Engineer: A lone proline lies among the helical isoleucines of this site. The target is the H3 lysine-79 specific histone-lysine N-methyltransferase from Candidatus Roizmanbacteria, possibly one domain of it: MDFDIAKSVFESLYSGVNGYEISSRARKKISYASKAHTYGEVTPEGFSAMLKKPQIVSTGTFYDLGSGTGKGVVLASLFGNFTKIIGIEMLEDLYLESKKILSRYEEAIRPILPDAKKQQTLDFLHGDFLEQDFSSADMIFAHSTCFHDELMTALERRCMSLKKGAKVLLVTKTFQSAFFKFLKMEEYPMTWGKATVNFYEKVE

The starting nanobody, numbered sequentially along its chain, is: EVQLVESGGGLVQAGESLRLSCAASGSLDSYAFDGWYRQPPGKQREGVAAILKGGTTFYAESVKGRFAISKANAKNTVYLQMNSLRPEDTAVYYCKVFTRRGAYWGQGTQVTVSS

Computed backbone of the complex, before any changes:
């Protein structure tokens, strides 16, 4: 798909949607205040650049951990060749917005797209990704900037069940285990600024 | 609420042209996309063309180069210009608009292309 057309599709889907406001409101409801100054959602430019890296094969199953309003899932569909694309989001208001976006995408856009895109399976799950089975993933993207150390340790432990060769992309944070080979670190544009993304490959 | 009325369908011979119109009964403030879809005899509804906010258009492979989608916001109308029509373009054609308040379908207009 042409980049400019895909970008226009993405921007049309998210017109009028403010993920930061939805996230802020949802956190106040549960008496949790995040002061994350690096909060951002993926952009078409940043995400397409990540998928073009030589180490990335954008086929098979993709999971977006902390999927928010669903931008990573939609961009993975538009720019990747994945057959299954799943987002997992804990905060209900973000999850519900992502389901609205998915409904519009499925209803209006996918029927016009080439057959390969029409055959993709996209979904969002509401819940704690530590309670979900994502061991079949070929690629994981985690919005981990605000994850505390205990959560990062638990995520790393869960990722040990990934297939050999699976790719793990972590915003800001890192893994420690030798089960994950560090590939590279690069900055990418997000909605509110640039963020570092750490690339790992599951070994053995 | 928005009600949509499609017009411009009919019976034509292969190679001829038709222009479909989809007139909205109310004001369309802002919408993410407008599209044309069709249901061929005995088949599921399929996508034909869309025009996005900002004017970008895209098309199903089967109609690229023959069909053109456009809209006139001042007239609350979406158009589908269909050139070089083929028998396989025979279908009921539906317009669909997506607004902030929801998605709305037209009632459909029949296009029949004879060989």
């Amino acid at each position: 798909m042409d980049f400019d057309i895909a970008k226009s599709v993405f921007e049309s889907l998210y017109s009028g949607v403010n993920g930061y406001e939805i996230s802020s409101r949802a956190r106040k409801k549960i008496s949790y205040a995040s002061k994350a100054h690096t909060y951002g959602e993926v952009t078409p430019e940043g995400f397409s650049a990540m998928l073009k890296k030589p180490q990335i094969v954008s086929t098979g199953t993709f999971y977006d951990l902390g999927s928010g309003t669903g931008k990573g899932v939609v961009l993975a569909s538009l720019f990747g060749n994945f057959t299954k694309i799943i987002g997992i989001e804990m905060l209900e208001d973000l999850y519900l917005e992502s389901k609205k976006i998915l409904s519009r995408y499925e209803e209006a856009i996918r029927p016009i797209l080439p057959d390969a895109k029409k055959q993709q399976t996209l979904d969002f799950l509401h819940g704690d990704f530590l309670e979900q089975d994502f061991s079949s993933a070929d690629m994981i993207f985690a919005h981990s900037t605000c994850f505390h150390d205990e959560l990062m340790t638990a995520l790393e432990r869960r990722c040990m069940s990934l297939k050999k060769g699976a790719k793990v992309l972590l915003v800001t944070k890192t893994f420690q285990s030798a089960f994950f080979k560090f590939l590279k670190m690069e900055e990418y544009p997000m909605t509110w600024g640039k963020a570092t993304v750490n690339f790992y490959e599951k070994v053995e | 609420e928005v009600q949509l009325v499609e017009s411009g369908g009919g019976l034509v011979q292969a190679g001829e042209s038709l222009r479909l119109s989809c007139a909205a009964s109310g004001s369309l403030d802002s919408y993410a996309f407008d599209g044309w879809y069709r249901q061929p005899p005995g088949k599921q509804r399929e996508g034909v063309a869309a025009i996005l906010k900002g004017g970008t258009t895209f098309y199903a492979e089967s109609v690229k180069g023959r069909f053109a989608i456009s809209k006139a916001n001042a007239k609350n109308t979406v158009y589908l210009q269909m050139n070089s029509l083929r028998p396989e373009d025979t279908a009921v054609y539906y317009c669909k608009v997506f607004t902030r308040r929801g998605a709305y379908w037209g009632q459909g207009t029949q296009v029949t292309v004879s060989s």

Analyst: That proline, target P111, shares a backbone hydrogen bond with binder G47. Binder Y37 rests against target A108 and I112 nearby. Every structure here is modelled, and every verdict on binding is a prediction from the modelled interface, not a measurement.

Engineer: The first trial makes G54N and F58L in the binder's CDR2. G54 has no stable contact, while F58 covers target I5, V9, I109, I112 and L113. What happens?

Analyst: Predicted affinity is higher, and this becomes the template for further edits. N54 hydrogen-bonds to target S8, and L58 retains I109, I112 and L113. The polar bond, leucine's fit or both may help.

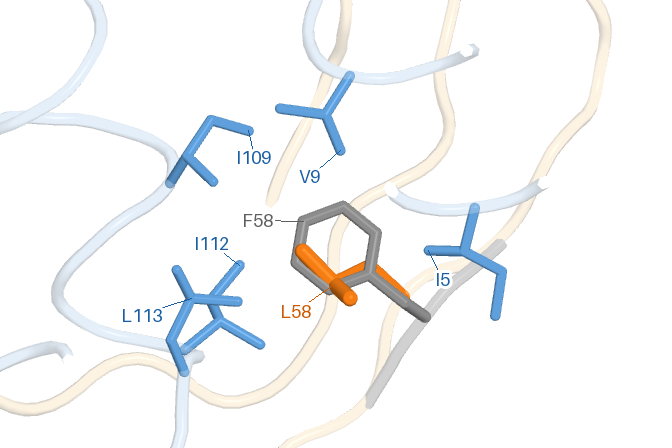
F58L beside target I5, V9, I109, I112 and L113, with the old side chain gray, the new orange and target residues blue. Each close-up shows one of several predicted models, with close polar atoms joined by dashes; the text goes by what most predictions agree on, which may be fewer bonds.

Engineer: What about N54D and T56I? Both old residues hydrogen-bond to target S8.

Analyst: Predicted affinity is similar, so the template stays. D54 keeps its bond, while I56 lies against target I5 and S8, perhaps offsetting the lost hydroxyl with nonpolar contact.

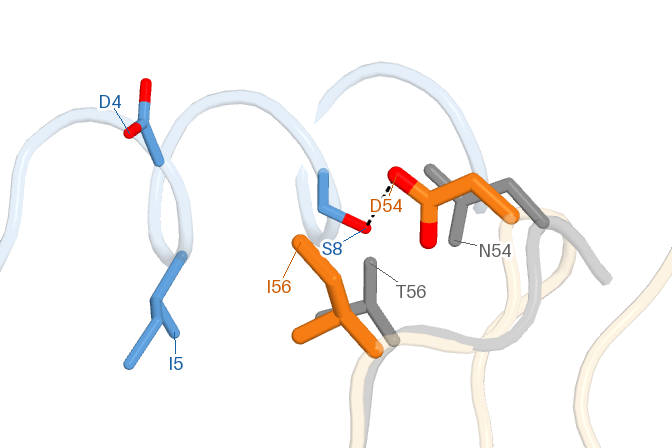
T56I and N54D near target D4, I5 and S8.

Engineer: And L58F with Y59F? L58 meets target I109, I112 and L113, while Y59 grazes I112.

Analyst: The pair lowers predicted affinity. F58 regains target I5 and V9 but loses L113, and F59 remains peripheral. Leucine probably fits this hydrophobic patch better, despite its shorter reach.

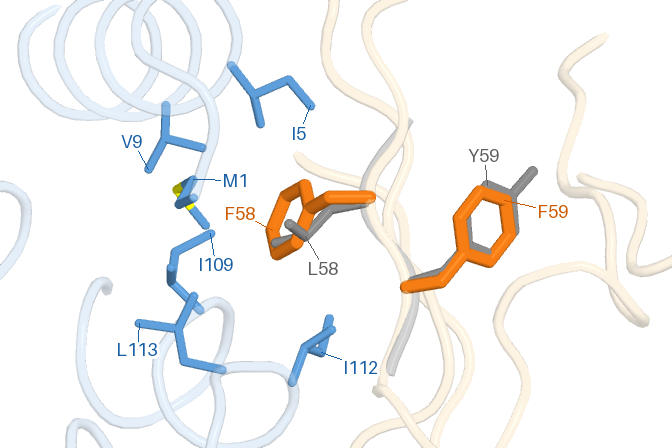
L58F and Y59F near target I5, V9, I109, I112 and L113.

Engineer: T56R and Y59R replace a hydrogen-bond partner of target S8 and a glancing contact with I112. Any effect?

Analyst: Little on predicted affinity. R56 still bonds to target S8 and reaches D4, while R59 stays marginal. Both positions seem exposed enough to accept a charge.

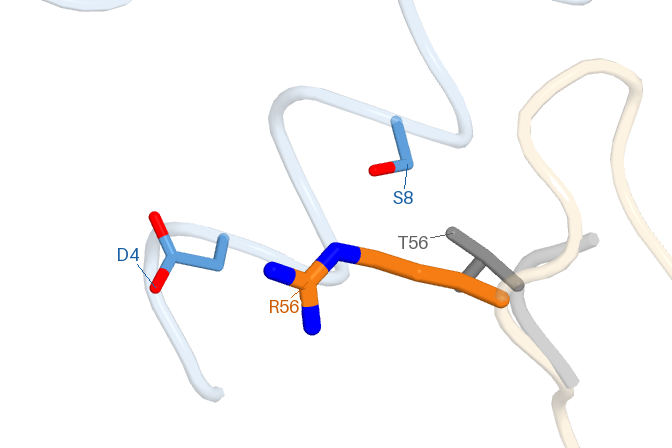
T56R beside target D4 and S8.

Engineer: How about N54D with F98L in CDR3? N54 bonds to target S8, and F98 leans on R104.

Analyst: Predicted affinity holds steady. Both contacts survive, suggesting that neither the amide nor the aromatic ring is essential.

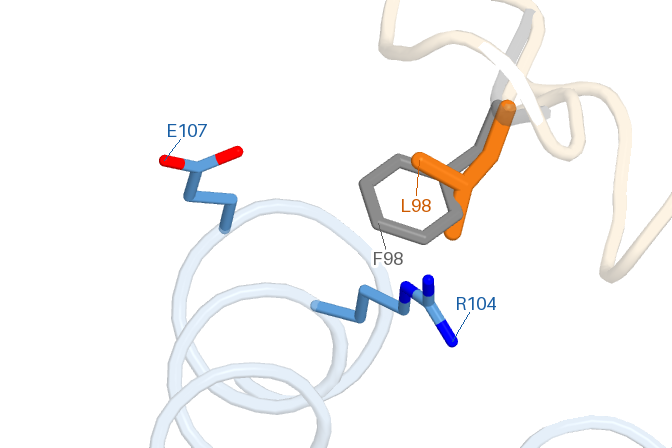
F98L beside target R104 and E107.

Engineer: Y59L and F98I alter the residues grazing target I112 and touching R104. What follows?

Analyst: Lower predicted affinity. L59 stays marginal, but I98 shifts to target E107 and A108. Binder Y37 switches its hydrogen bond from target A108 to E107, and binder G47 loses its bond to target P111. Isoleucine's branch near the backbone may displace the framework.

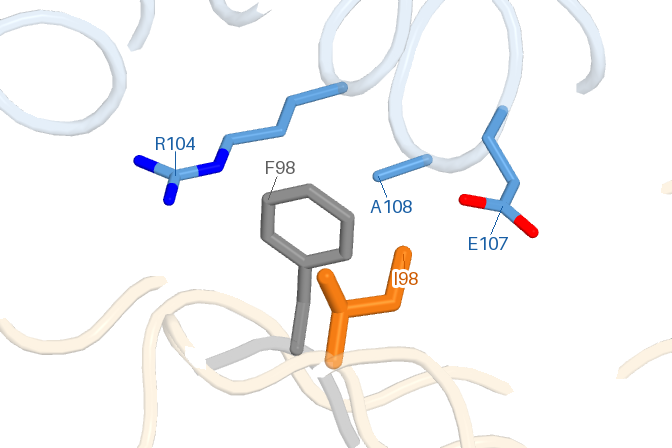
F98I near target R104, E107 and A108.

Engineer: What of K96N and R100E? K96 forms a salt bridge with target E107, and R100 skims S15.

Analyst: Predicted affinity hardly moves. Neither new residue makes much contact, but binder T99 and W105 gain hydrogen bonds to target R104 and E107 respectively, possibly compensating for the bridge.

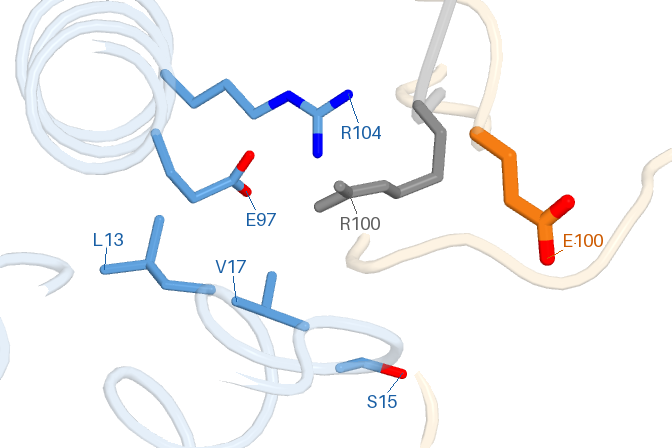
R100E near target L13, S15 and R104.

Engineer: Next come A32L in CDR1 and L52M. The A32 backbone bonds to target S12, and L52 touches S8, V9 and S12.

Analyst: Predicted affinity is higher, and both edits join the template. L32 lies along target R104, M52 rests on V9, and binder R100 gains contact with target G16. Leucine may cover the arginine's nonpolar stem, though neither edit is isolated.

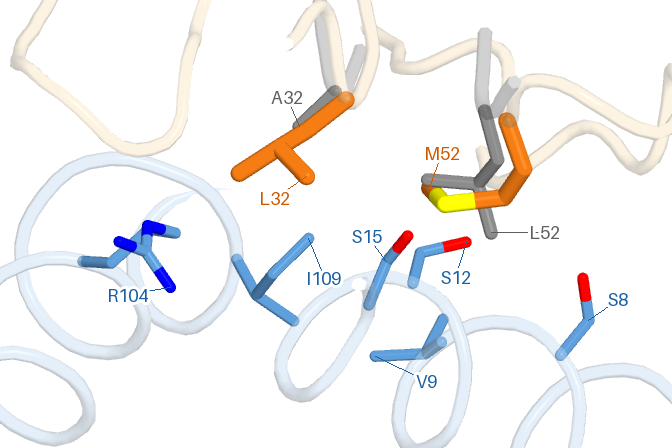
L52M and A32L near target S8, V9, S12 and R104.

Engineer: What do F33V and F98L do? F33 spans target S12, L13, R104, A108 and I109, while F98 now touches E107 and A108.

Analyst: They leave predicted affinity about level. V33 keeps target A108 and I109, and L98 meets R104 and A108. New contacts from binder M52, K96 and R100 may offset the smaller side chains.

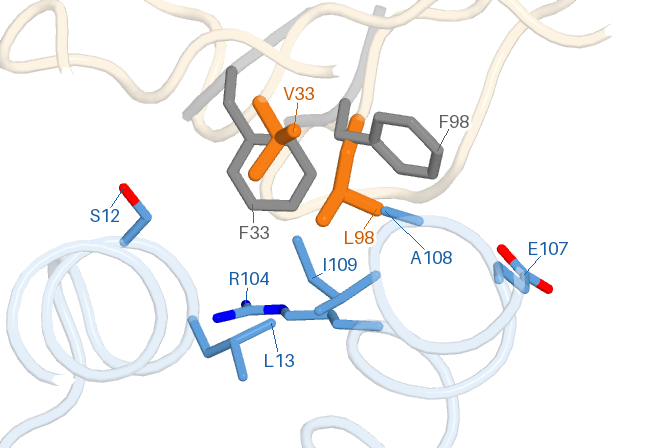
F33V and F98L near target L13, R104, A108 and I109.

Engineer: And A50M with L58T? A50 brushes target I112, and L58 sits against I112 and L113.

Analyst: Predicted affinity is far lower, and the binder cannot be placed reliably, so its contacts are unknown. Methionine might crowd the interface, or threonine might be too short and polar for the patch.

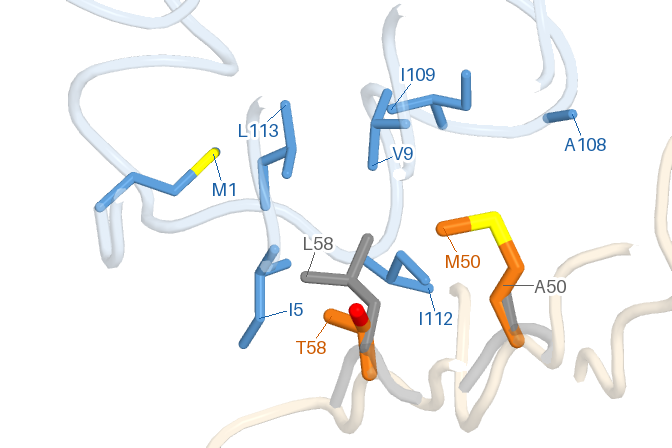
L58T and A50M with target I109, I112 and L113.

Engineer: L32Y and M52Y put tyrosines where the template touches target R104 and V9. How do they fare?

Analyst: Much lower in predicted affinity. Y32 hydrogen-bonds to target R104, and Y52 reaches across V9, S12 and I109 to bond with the A108 backbone. Binder F33 loses target S12, L13 and R104, so the added rings may crowd it aside.

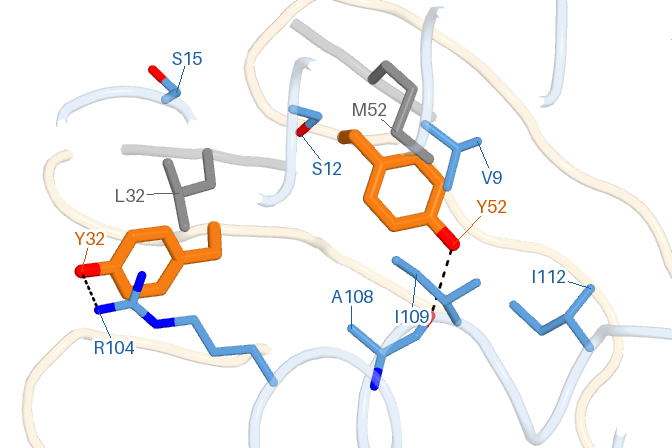
M52Y and L32Y near target V9, S12, R104, A108 and I109.

Engineer: What about L32I and F33Y? L32 touches target R104, while F33 links S12 and L13 with R104, A108 and I109.

Analyst: This trial gives lower predicted affinity. I32 moves to target S12, and Y33 bonds to the R104 backbone but leaves S12 and L13. Satisfying the hydroxyl may pull the ring away from that helix.

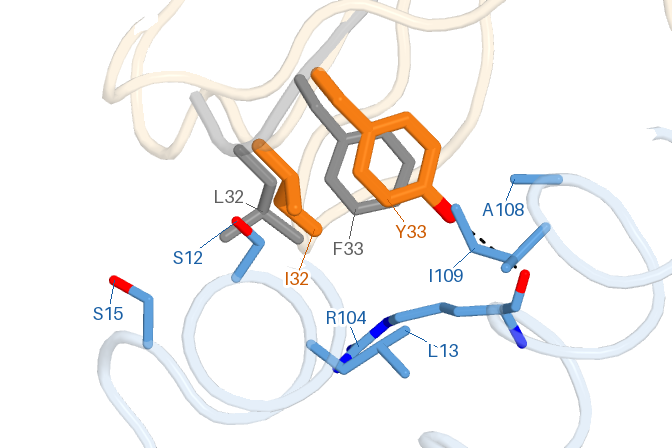
F33Y and L32I near target S12, L13, R104 and A108.

Engineer: Suppose F33Y comes with Y59F? F33 bridges both target helices, and Y59 skims I112.

Analyst: Predicted affinity is far lower. Y33 retains only target A108, and binder Y37 loses target I112. Since F59 stays peripheral, the likelier cause is a hydroxyl entering a largely nonpolar space.

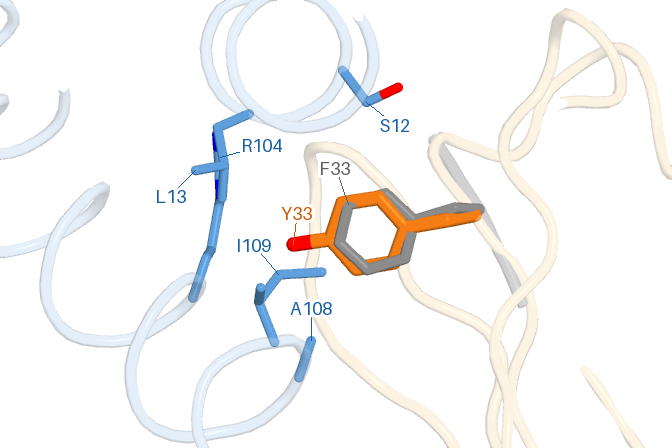
F33Y among target S12, L13, R104, A108 and I109.

Engineer: And L32G with T56S? L32 rests on target R104, while T56 touches I5 and bonds to S8.

Analyst: Together they lower predicted affinity. G32 has no lasting contact, and S56 keeps only the bond to target S8. Binder Y37 and N54 also lose contacts, so removing nonpolar bulk probably loosens the fit.

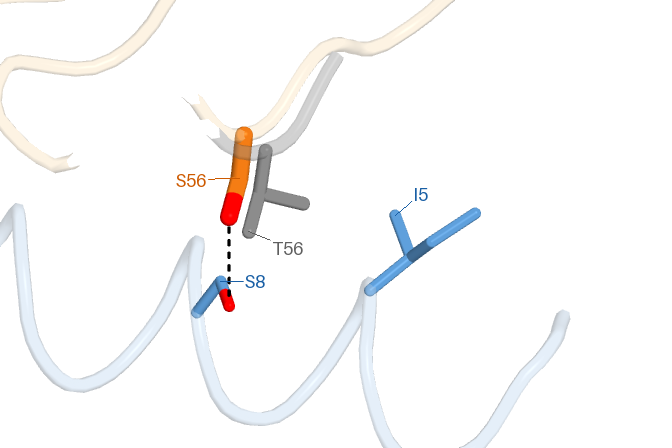
T56S beside target I5 and S8.

Engineer: K96R and R100H change the residues pairing with target E107 and touching G16. What results?

Analyst: Essentially unchanged predicted affinity. R96 loses the salt bridge, while H100 keeps target G16 and bonds to the S15 backbone. The bridge again appears replaceable.

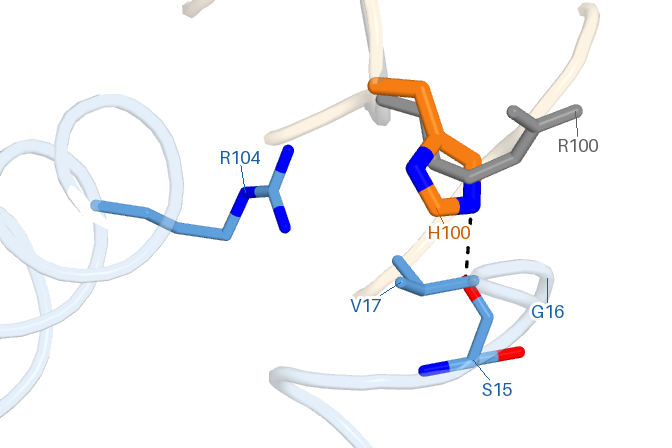
R100H near target S15, G16, V17 and R104.

Engineer: What of F33Y with L58N? F33 lies across both target helices, and L58 covers I112 and L113.

Analyst: Predicted affinity is much lower, with no dependable binding arrangement from which to read contacts. Both edits add polarity against hydrophobic surface, a plausible cause.

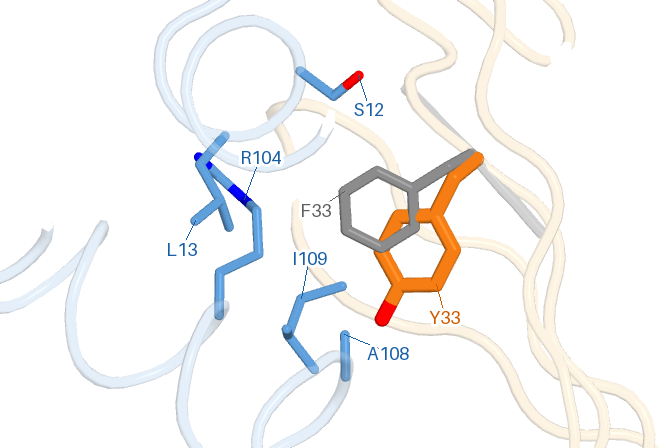
F33Y, laid onto the template's pose, near target S12, L13, R104, A108 and I109.

Engineer: How do M52S and N54H compare? M52 touches target V9, and N54 bonds to S8.

Analyst: Predicted affinity comes out lower. S52 only grazes target S8 and S12, and H54 skims S12. Losing a hydrophobic contact and a hydrogen bond apparently outweighs binder K53's new bond to target S15.

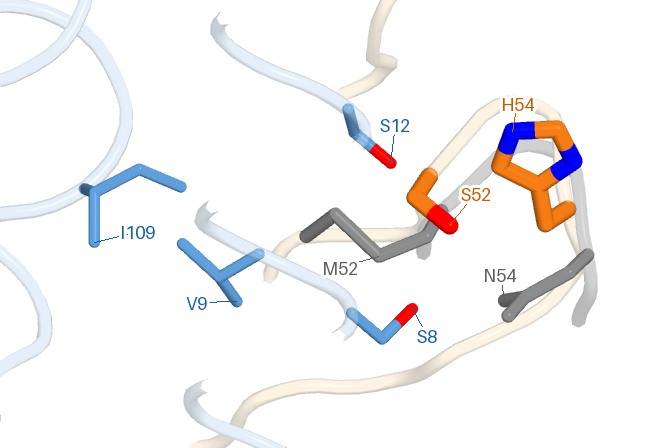
M52S and N54H near target S8, V9 and S12.

Engineer: And L58Y with R100N? L58 meets target I112 and L113, and R100 touches G16.

Analyst: Far lower predicted affinity. Y58 adds target M1 and I5, N100 bonds to R104, and binder F33 loses target S12. These contacts do not readily explain so large a drop.

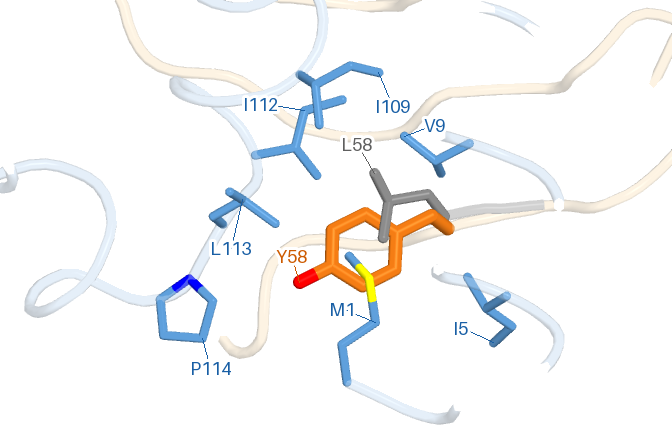
L58Y near target M1, I5, I112 and L113.

Engineer: Which design is best overall?

Analyst: The template carrying A32L, L52M, G54N and F58L, with a confidently modelled interface and far higher predicted affinity than the start: EVQLVESGGGLVQAGESLRLSCAASGSLDSYLFDGWYRQPPGKQREGVAAIMKNGTTLYAESVKGRFAISKANAKNTVYLQMNSLRPEDTAVYYCKVFTRRGAYWGQGTQVTVSS

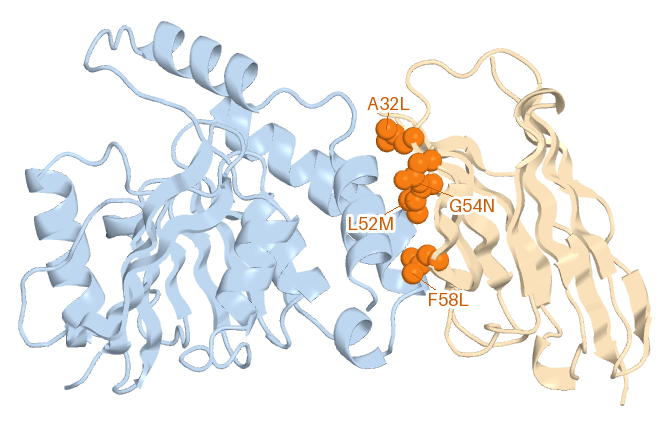
The final complex, with the target pale blue, the binder pale orange and the changed side chains as orange spheres.

Engineer: What does this target want from a binder?

Analyst: The predictions favor fitted nonpolar side chains across both helices: binder F33 on target L13, A108 and I109, binder L58 on target I112 and L113, binder M52 on target V9, and binder L32 along target R104. Around them, binder N54 and T56 hydrogen-bond to target S8, while framework Y37 and G47 hold the target backbone.

In the pairs tried, the binder tolerates V33, D54, I56 or R56, L98, and changes at 96 and 100. The predictions discourage tyrosine at 33, polar or aromatic residues at 58, and either tyrosines or tiny residues at 32 and 52, with M50, H54 and I98 also suspect. Because edits come in pairs, these preferences remain inferences, but they favor a close fit over simply adding contacts.